Biochemist: Which surface does this antibody Fv cover on its target, an AraC-type arabinose-binding/dimerisation domain-containing protein?

Target: MLCDVQALTGESPDSSAVLWKLAESGRQLDANLIRLPAGEHIATHAEPDLDVLVLVVTGDGVMNTPAEPLPLTAGVLLWLPHGSTRSITAGPGGLAYVTVHRRRPGMQIRRRSDPTP

Starting binder: VH: QVQLQQSGPRLVRPSQTLSLTCAISGDSIKNPFVAWSWIRQSPSRGLEWLGRTLNLESGRNDYAVSVKSRITVNPDTSRNQFTLQLNSVTPEDTALYYCARIPLVLRANSPPNRDYWGQGTLVTVSS VL: QSALTQPASVSGSPGQSITISCTGTSSDNGRYNGVNWYQQHPDKAPKVLLYEVSYRASGVSSRFSGSKSGNTASLTISGLQAEDQADYHCSSFTSSESFVFGGGTKLTVL

Predicted complex (target, then binder):
């Protein structure tokens, strides 16, 4: 068992926080439990190289994408393809969610193997 | 309380690598709720965003398409700083270079919504 | 491909309201909510006035407000004051996953 996400979200401070992070040695995935207090907003961004799964644990909010805004409520599971643009706004109940993605590759790609000018 | 102090050379010859450092006090380079950014300004090009390092969903570096093949931004957690390396510079890279701390998490009418900028470093690329 | 278009200059008299536009050319973002506005006085670093269209930075007067309609974001300065004379820049996240700046707008207070 890694953690109890309901217990962690019940004891959170009034500010945005990473409440839990996957830290197992040798892991191939990274995961984060993130909490946003009511009305907090994560600025527009994208993940250029990684697909991200997002699972809403508690609260409410909206994810803004280039298409239509997506309502966020507990139990919503989203797949964010690499390169997709989004922002997140926590609603009146705040928002807590888990992200899961592949661990980012190391620095080896910047060595001699790349055929750049 | 947050301060960004820049250091690095002010004159670089064409084809060399421009290297600048931004030292952080009053915050951590690991802060997942901010972006640590490099921005430059020149009379001919105006403001140009170059790249950033951030740790929101994953630790990553984002780079402007125009410099993506030549740029590296390196976070250094042991020294609480981040660096800019721009390879193969030309006179077109002459500019005033800034580092900046830009919040990623915002509150309506809230004090945490503030950017911090380094003092700026004018870098001249010439023979 | 995407560029942000700002007017080169605008002017206004003390006490008036003025608006500076920032128009994106790409429709692939669909929503330009990643628009920031910066103020820059001569010989100083830029500072953010507004994040994400309308989120005001700490310490910025409520005379500065932002809005967006379609591909155009707008910065409005009400009750224009002499100290507002500066350059104003917008920035936005583009479909190429880059931040870009507009060309800048010089505001002259008459």
């Amino acid at each position: 068992m890694l953690c109890d996400v309901q217990a962690l979200t019940g004891e959170s401070p009034d500010s945005s926080a990473v409440l839990w992070k996957l830290a197992e040695s040798g892991r191939q995935l990274d995961a984060n439990l993130i909490r946003l207090p009511a009305g907090e907003h994560i600025a527009t961004h994208a993940e250029p190289d990684l697909d991200v799964l997002v699972l809403v644990v508690t609260g409410d909010g909206v994810m803004n994408t280039p298409a239509e805004p997506l309502p966020l409520t507990a139990g919503v599971l989203l797949w964010l393809p690499h390169g997709s643009t989004r922002s997140i706004t926590a609603g009146p109940g705040g928002l807590a969610y888990v992200t899961v993605h592949r661990r980012r590759p190391g620095m080896q790609i910047r060595r001699r193997s790349d055929p750049t000018p | 309380q947050v301060q960004l102090q820049q250091s690095g050379p002010r004159l670089v010859r064409p084809s060399q690598t421009l290297s600048l450092t931004c030292a952080i006090s009053g915050d951590s380079i690991k802060n997942p709720f901010v972006a640590w950014s490099w921005i430059r300004q020149s009379p001919s090009r105006g403001l140009e965003w170059l790249g950033r390092t951030l740790n929101l969903e994953s630790g990553r570096n984002d780079y402007a398409v125009s410099v993506k093949s030549r740029i590296t931004v390196n976070p250094d957690t042991s020294r609480n700083q981040f660096t800019l390396q721009l390879n193969s510079v030309t006179p077109e890279d002459t500019a005033l270079y800034y580092c900046a701390r830009i919040p990623l998490v915002l509150r309506a009418n809230s004090p945490p919504n503030r950017d911090y900028w380094g003092q700026g470093t004018l870098v001249t690329v010439s023979s | 491909q995407s560029a942000l278009t700002q007017p080169a200059s605008v002017s206004g008299s003390p006490g008036q309201s003025i608006t500076i536009s920032c128009t994106g050319t790409s429709s692939d973002n669909g929503r330009y909510n990643g628009v920031n506005w910066y103020q820059q006085h001569p010989d100083k670093a830029p500072k953010v006035l507004l994040y994400e269209v309308s989120y005001r930075a700490s310490g910025v007067s409520s005379r500065f407000s932002g809005s967006k309609s379609g591909n155009t974001a707008s910065l409005t300065i009400s009750g224009l004051q002499a100290e507002d004379q500066a350059d104003y820049h917008c920035s936005s996240f583009t479909s190429s996953e880059s931040f870009v700046f507009g060309g800048g707008t010089k505001l002259t207070v008459l």

Structural biologist: Mainly a strand and loop from Glu40 to Pro48, along with Ser16 to Val18, Arg86 and Arg104. Every structure and outcome here is a model's prediction, unverified by measurement. Binder residues carry HC or LC, for heavy or light chain, and the others are the target's. Numbering is sequential along each chain.

Biochemist: Will the target be bound less tightly after HC L104I?

Structural biologist: Yes, less tightly, the model predicts. The backbone hydrogen bond with Ala43 survives, but LC Phe93 loses its packing on Ala46 and Thr85. Isoleucine branches close to the backbone, which may disturb the neighbouring fit.

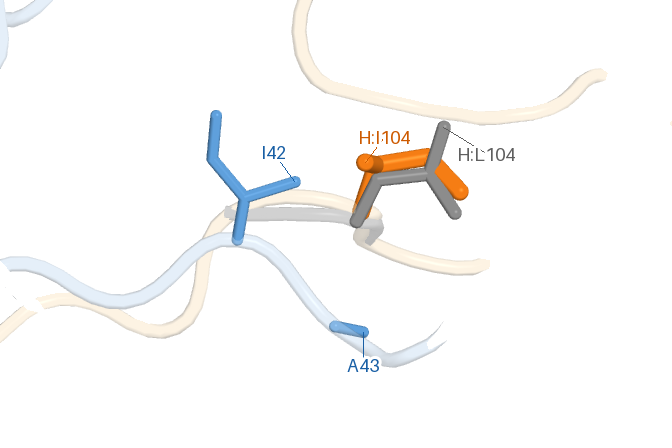
HC L104I beside Ile42 and Ala43, with the old side chain gray, the new one orange and target residues blue. Here and below, any dashes link polar atoms that lie close in one sampled model; only those that persist from model to model count as bonds in the text.

Biochemist: Does HC F33I leave binding better or worse than the running best?

Structural biologist: Far worse, by prediction. HC Phe33 lies against Ser16 and Ala17, and the variant cannot be placed reliably. A flat ring may cover that patch better than isoleucine.

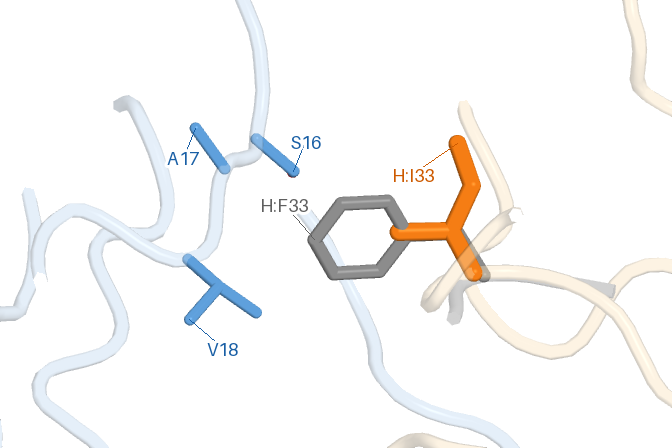
HC F33I with Ser16, Ala17 and Val18.

Biochemist: With LC E52I, would you call the binder stronger or weaker?

Structural biologist: Much weaker, as modelled. LC Glu52 hydrogen-bonds to His41 and Thr44 and rests against Ala43. Isoleucine's side chain cannot make those bonds, which probably explains why no convincing complex emerges.

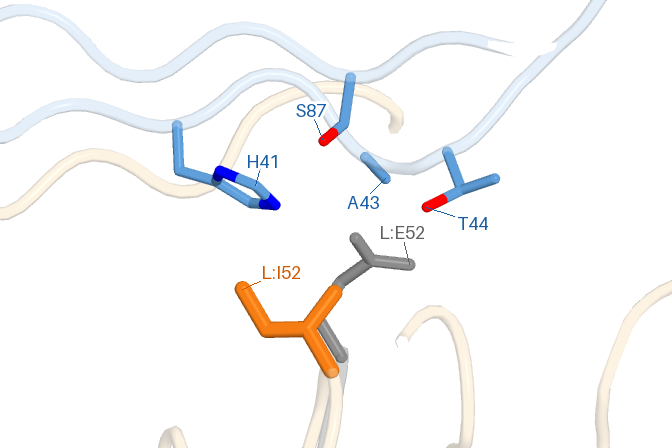
LC E52I laid onto the earlier pose, near His41, Ala43 and Thr44.

Biochemist: How would HC E57H change engagement with the target?

Structural biologist: It sharply weakens predicted engagement. HC Glu57 forms a salt bridge with Arg86, a hydrogen bond to His45, and backbone hydrogen bonds to the target's Asn32 and His101. Histidine lacks the negative charge and seemingly offers nothing in exchange, though its placement is uncertain.

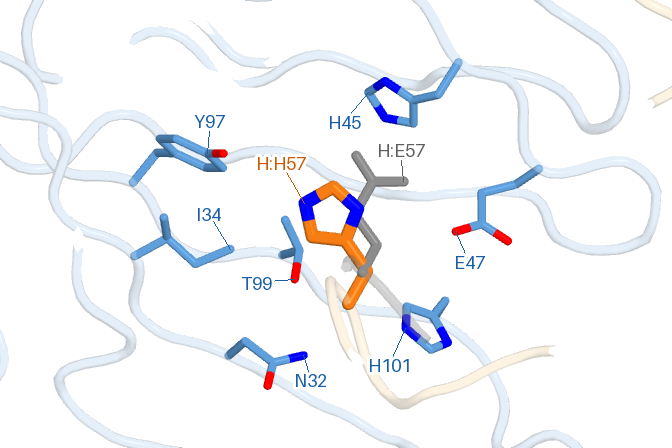
HC E57H among target residues Asn32, His45, Glu47 and His101.

Biochemist: Say whether HC L56T raises binding.

Structural biologist: It doesn't; computed binding falls steeply. HC Leu56 nestles against Ile42 and His45. The shorter, more polar threonine may not reach them, but there is no dependable pose to inspect.

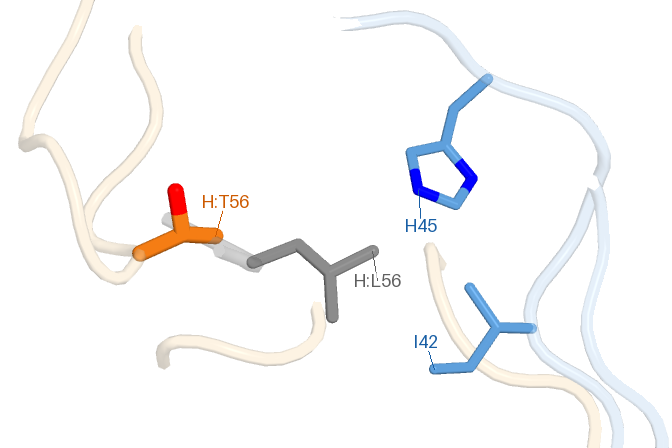
HC L56T beside Ile42 and His45.

Biochemist: Does HC E57G/P112T with LC N29I/F93L make a weaker binder?

Structural biologist: Yes, far weaker in the model, with no settled pose. Glycine cannot pair with Arg86, and leucine replaces a ring covering Thr44, His45, Ala46 and Thr85. The other two positions had no consistent contact, but this trial cannot apportion blame.

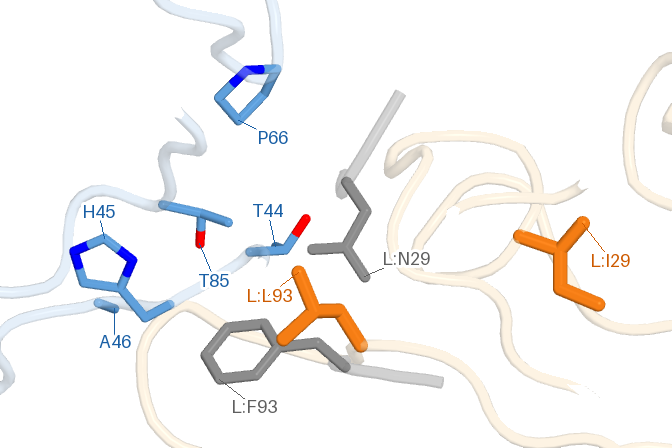
LC N29I/F93L laid onto the earlier pose, near Thr44, His45, Ala46, Pro66 and Thr85.

Biochemist: Will the target be held less tightly after HC L104W?

Structural biologist: Yes, much less tightly is the prediction. HC Leu104 bonds to Ala43 through its backbone, and the variant has no trustworthy placement. Since isoleucine also loses ground, side-chain shape appears to matter here too.

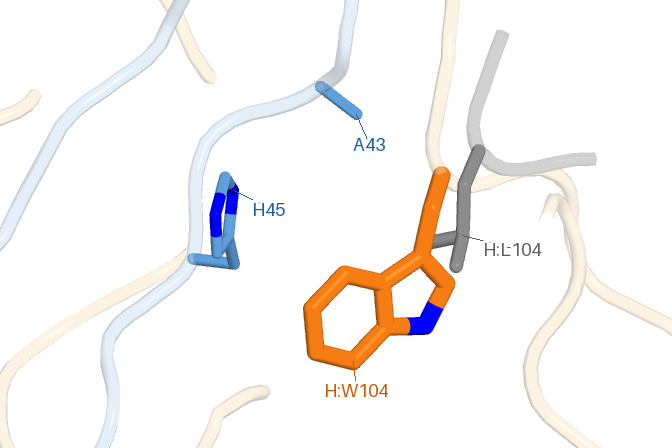
HC L104W laid onto the earlier pose, beside Ala43 and His45.

Biochemist: Is HC P32I/L56T/E57Y/R60Y better or worse than the running best?

Structural biologist: Neither; predicted binding is about equal, so it isn't kept. The pose shifts. HC Ile32 still meets Val18, while HC Thr56 loses Ile42 and His45. Both salt bridges go, but HC Tyr57 hydrogen-bonds to His45 and Arg86 and packs broadly, and HC Tyr60 lies along Ala46 to Pro48. That aromatic packing may offset the losses.

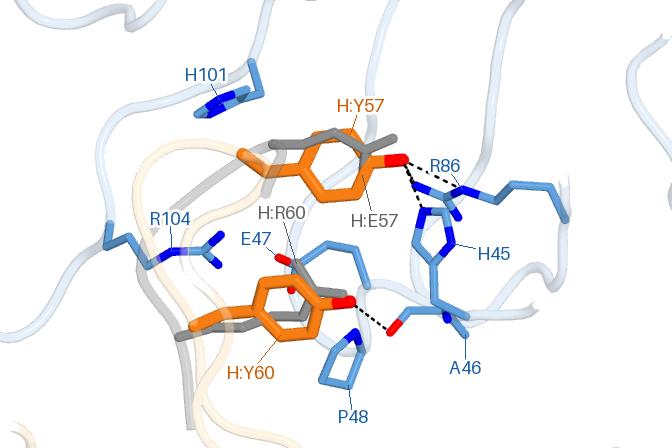
HC E57Y/R60Y with His45 to Pro48, Arg86, His101 and Arg104.

Biochemist: Would LC G30M give a stronger or weaker binder?

Structural biologist: A far weaker one is expected. LC Gly30 only grazes Pro66, and the variant's position is unresolved. The loop may need glycine's small size or backbone freedom.

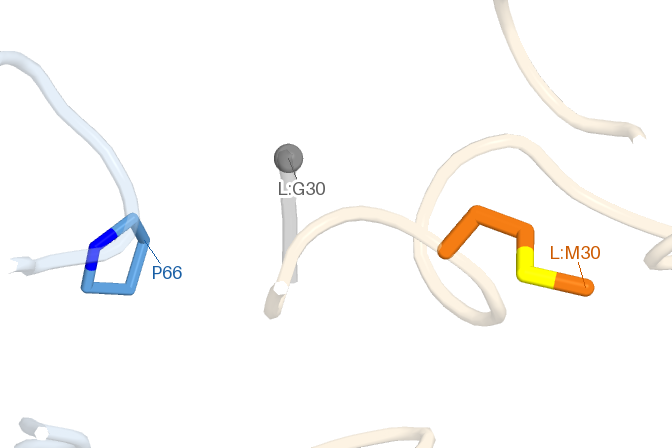
LC G30M laid onto the earlier pose, beside Pro66.

Biochemist: How would HC K30S change engagement?

Structural biologist: It strengthens modelled engagement and becomes the running best. Neither lysine nor serine touches the target consistently, so contacts don't explain the gain.

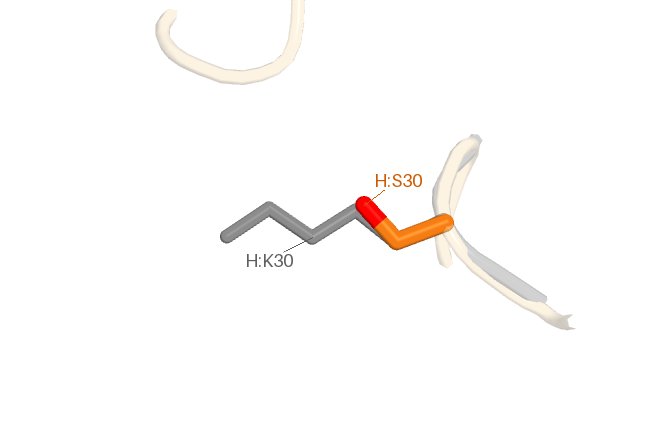
HC K30S, with no target residue close enough to draw.

Biochemist: Say whether HC E57W/V105N with LC G34I/E97A raises binding.

Structural biologist: It doesn't; predicted binding drops greatly, leaving no clear pose. The mutations remove the charge facing Arg86, alter residues that pack against Glu40, Ala46 and Pro48, and add bulk near Thr44. Any could contribute.

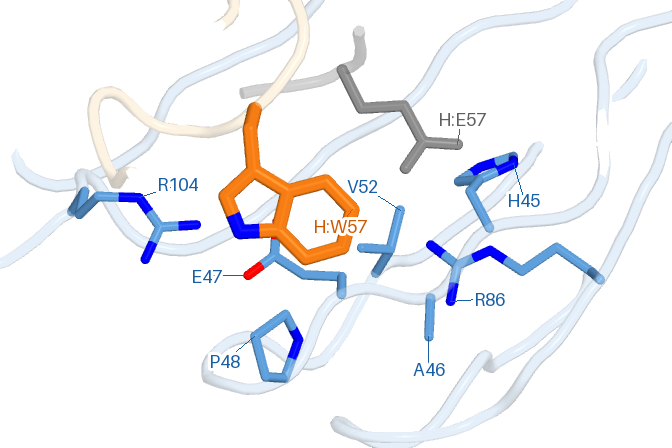
HC E57W laid onto the earlier pose, near His45, Glu47, Arg86 and Arg104.

Biochemist: Does HC F33Y/S58Y/L106T with LC N33D weaken the binder?

Structural biologist: Yes, severely, according to the model. Beforehand, HC Phe33 covers Ser16 and Ala17, HC Ser58 bonds to Glu47 and Arg104, HC Leu106 pairs backbones with His41, and LC Asn33 brushes Thr44. Crowding or added polarity might be responsible, but no reliable structure distinguishes them.

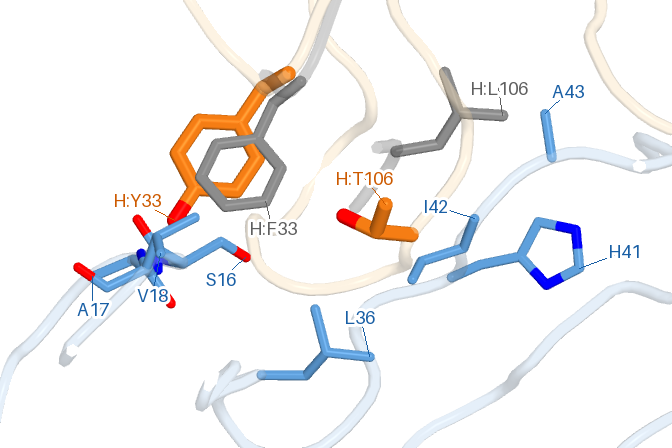
HC F33Y/L106T laid onto the earlier pose, near Ser16 to Val18 and His41 to Ala43.

Biochemist: Will the target be bound less tightly after LC Y32N?

Structural biologist: No, more tightly by prediction, making this the running best. Tyrosine's packing on Thr44 and Thr85 dwindles to a faint touch on Thr44. However, LC Arg31 gains packing on Pro66 and a hydrogen bond to Ala67's backbone, so the smaller residue may let the loop resettle.

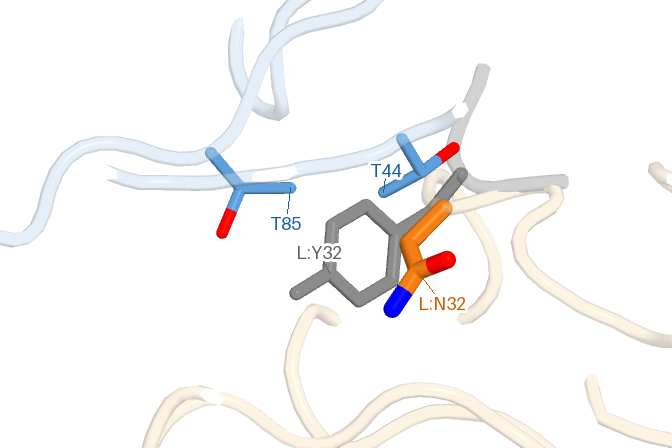
LC Y32N beside Thr44 and Thr85.

Biochemist: Tell me whether HC G59W with LC D28M/R31K/G34Q binds better or worse than that.

Structural biologist: Far worse, as computed. HC Trp59 adds packing on Met107 and Ile109, and LC Gln34 bonds to Thr44's backbone. But the pose shifts, LC Met28 leaves Pro66, LC Lys31 lacks arginine's bonds to Pro66 and Ala67, and HC Glu57 and HC Ser58 lose bonds to His45 and Glu47, respectively. The new contacts apparently cannot repay those losses.

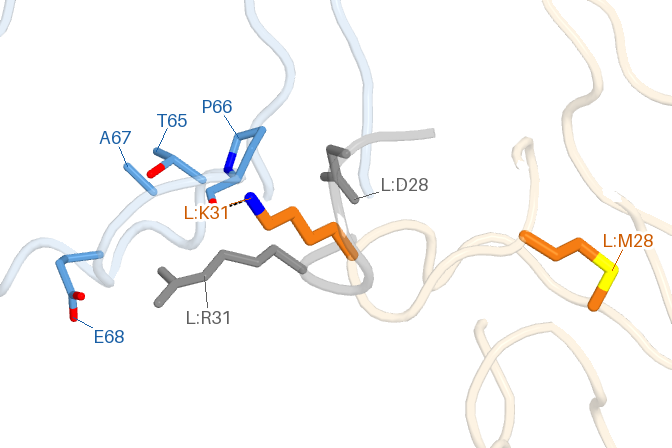
LC D28M/R31K with Thr65 to Glu68.

Biochemist: Would you call HC P112T with LC R31S/N32Y/E97A stronger or weaker?

Structural biologist: Stronger in the prediction, and all four are carried forward. LC Ser31 keeps packing on Pro66 without arginine's hydrogen bonds, and the restored LC Tyr32 covers Pro66 and Thr85. LC Ala97 largely withdraws from Ala46 and Pro48, while HC Thr112, like the proline, has no lasting contact. Elsewhere, HC Arg107 gains Gly39 and LC Phe93 gains Ala46, though some packing on Arg104 and Pro66 goes. No single mutation can be credited.

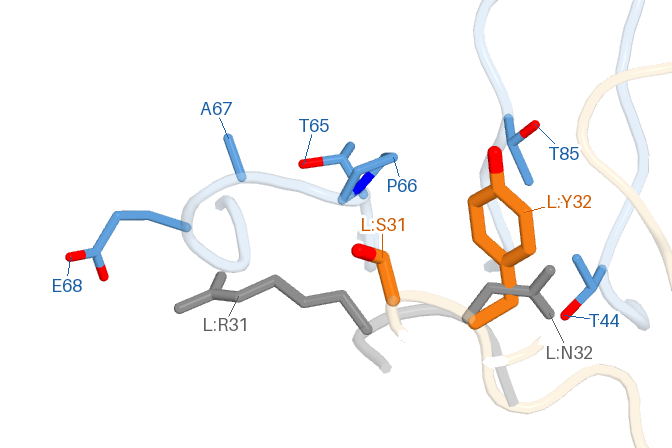
LC R31S/N32Y with Thr44, Pro66, Ala67 and Thr85.

Biochemist: What would LC Y55F do to engagement?

Structural biologist: It leaves predicted engagement about unchanged, and the running best keeps tyrosine. Either ring rests on His41, suggesting the hydroxyl adds little. HC Arg107 loses Gly39 without evident cost.

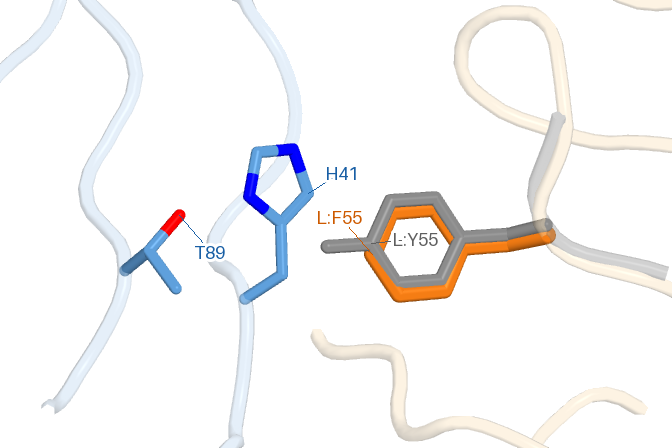
LC Y55F beside His41 and Thr89.

Biochemist: Say whether HC R60N raises binding.

Structural biologist: It doesn't; modelled binding is much lower. Asparagine hydrogen-bonds to Glu47 but gives up the salt bridge and the bond to Ala46's backbone, and HC Gly59 loses its bond to Arg104. Reach may matter alongside charge, since tyrosine keeps the Ala46 bond in the earlier combination.

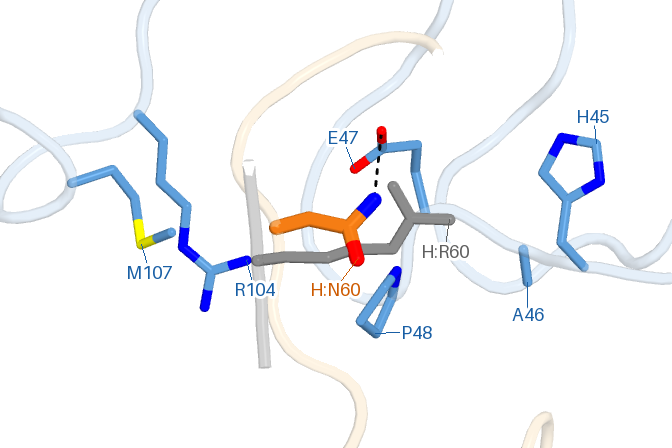
HC R60N with Ala46, Glu47, Pro48 and Arg104.

Biochemist: Which design ranks best overall?

Structural biologist: The one carrying HC K30S/P112T and LC R31S/E97A, with LC Tyr32 as it began. It is predicted to bind far better than the start, through a confidently modelled interface.

Its sequence: VH: QVQLQQSGPRLVRPSQTLSLTCAISGDSISNPFVAWSWIRQSPSRGLEWLGRTLNLESGRNDYAVSVKSRITVNPDTSRNQFTLQLNSVTPEDTALYYCARIPLVLRANSPTNRDYWGQGTLVTVSS VL: QSALTQPASVSGSPGQSITISCTGTSSDNGSYNGVNWYQQHPDKAPKVLLYEVSYRASGVSSRFSGSKSGNTASLTISGLQAEDQADYHCSSFTSSASFVFGGGTKLTVL

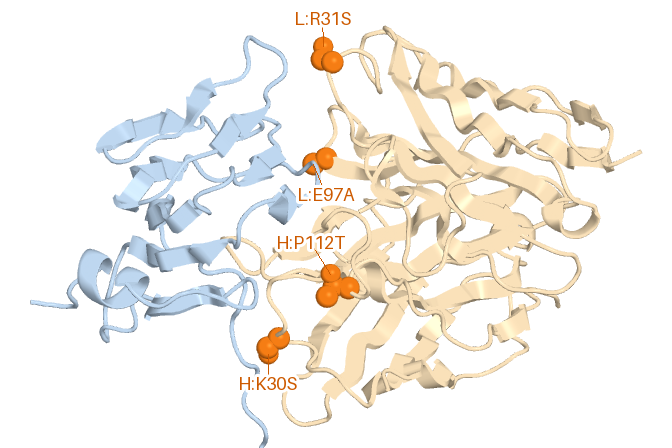
The final complex, with the target pale blue, the binder pale orange and side chains that differ from the start as orange spheres.

Biochemist: So what does this target want from a binder?

Structural biologist: The predictions favor backbone pairing with Ala43 and His41 through HC Leu104 and HC Leu106, with HC Arg107 opposite Glu40. They favor hydrogen-bonding LC Glu52 at His41 and Thr44, and complementary charges: HC Glu57 for Arg86 and HC Arg60 for Glu47. Tyrosines at those last two positions only break even, within one combination.

Around that polar core, they favor HC Leu56 on Ile42 and rings at HC Phe33, LC Phe93 and LC Tyr55, where phenylalanine also serves. At the margin, they prefer HC Ser30 to lysine, with LC Ser31, LC Ala97 and HC Thr112 supported only as a group. They argue against isoleucine or tryptophan for HC Leu104, methionine for LC Gly30, and added bulk that comes at the expense of established hydrogen bonds.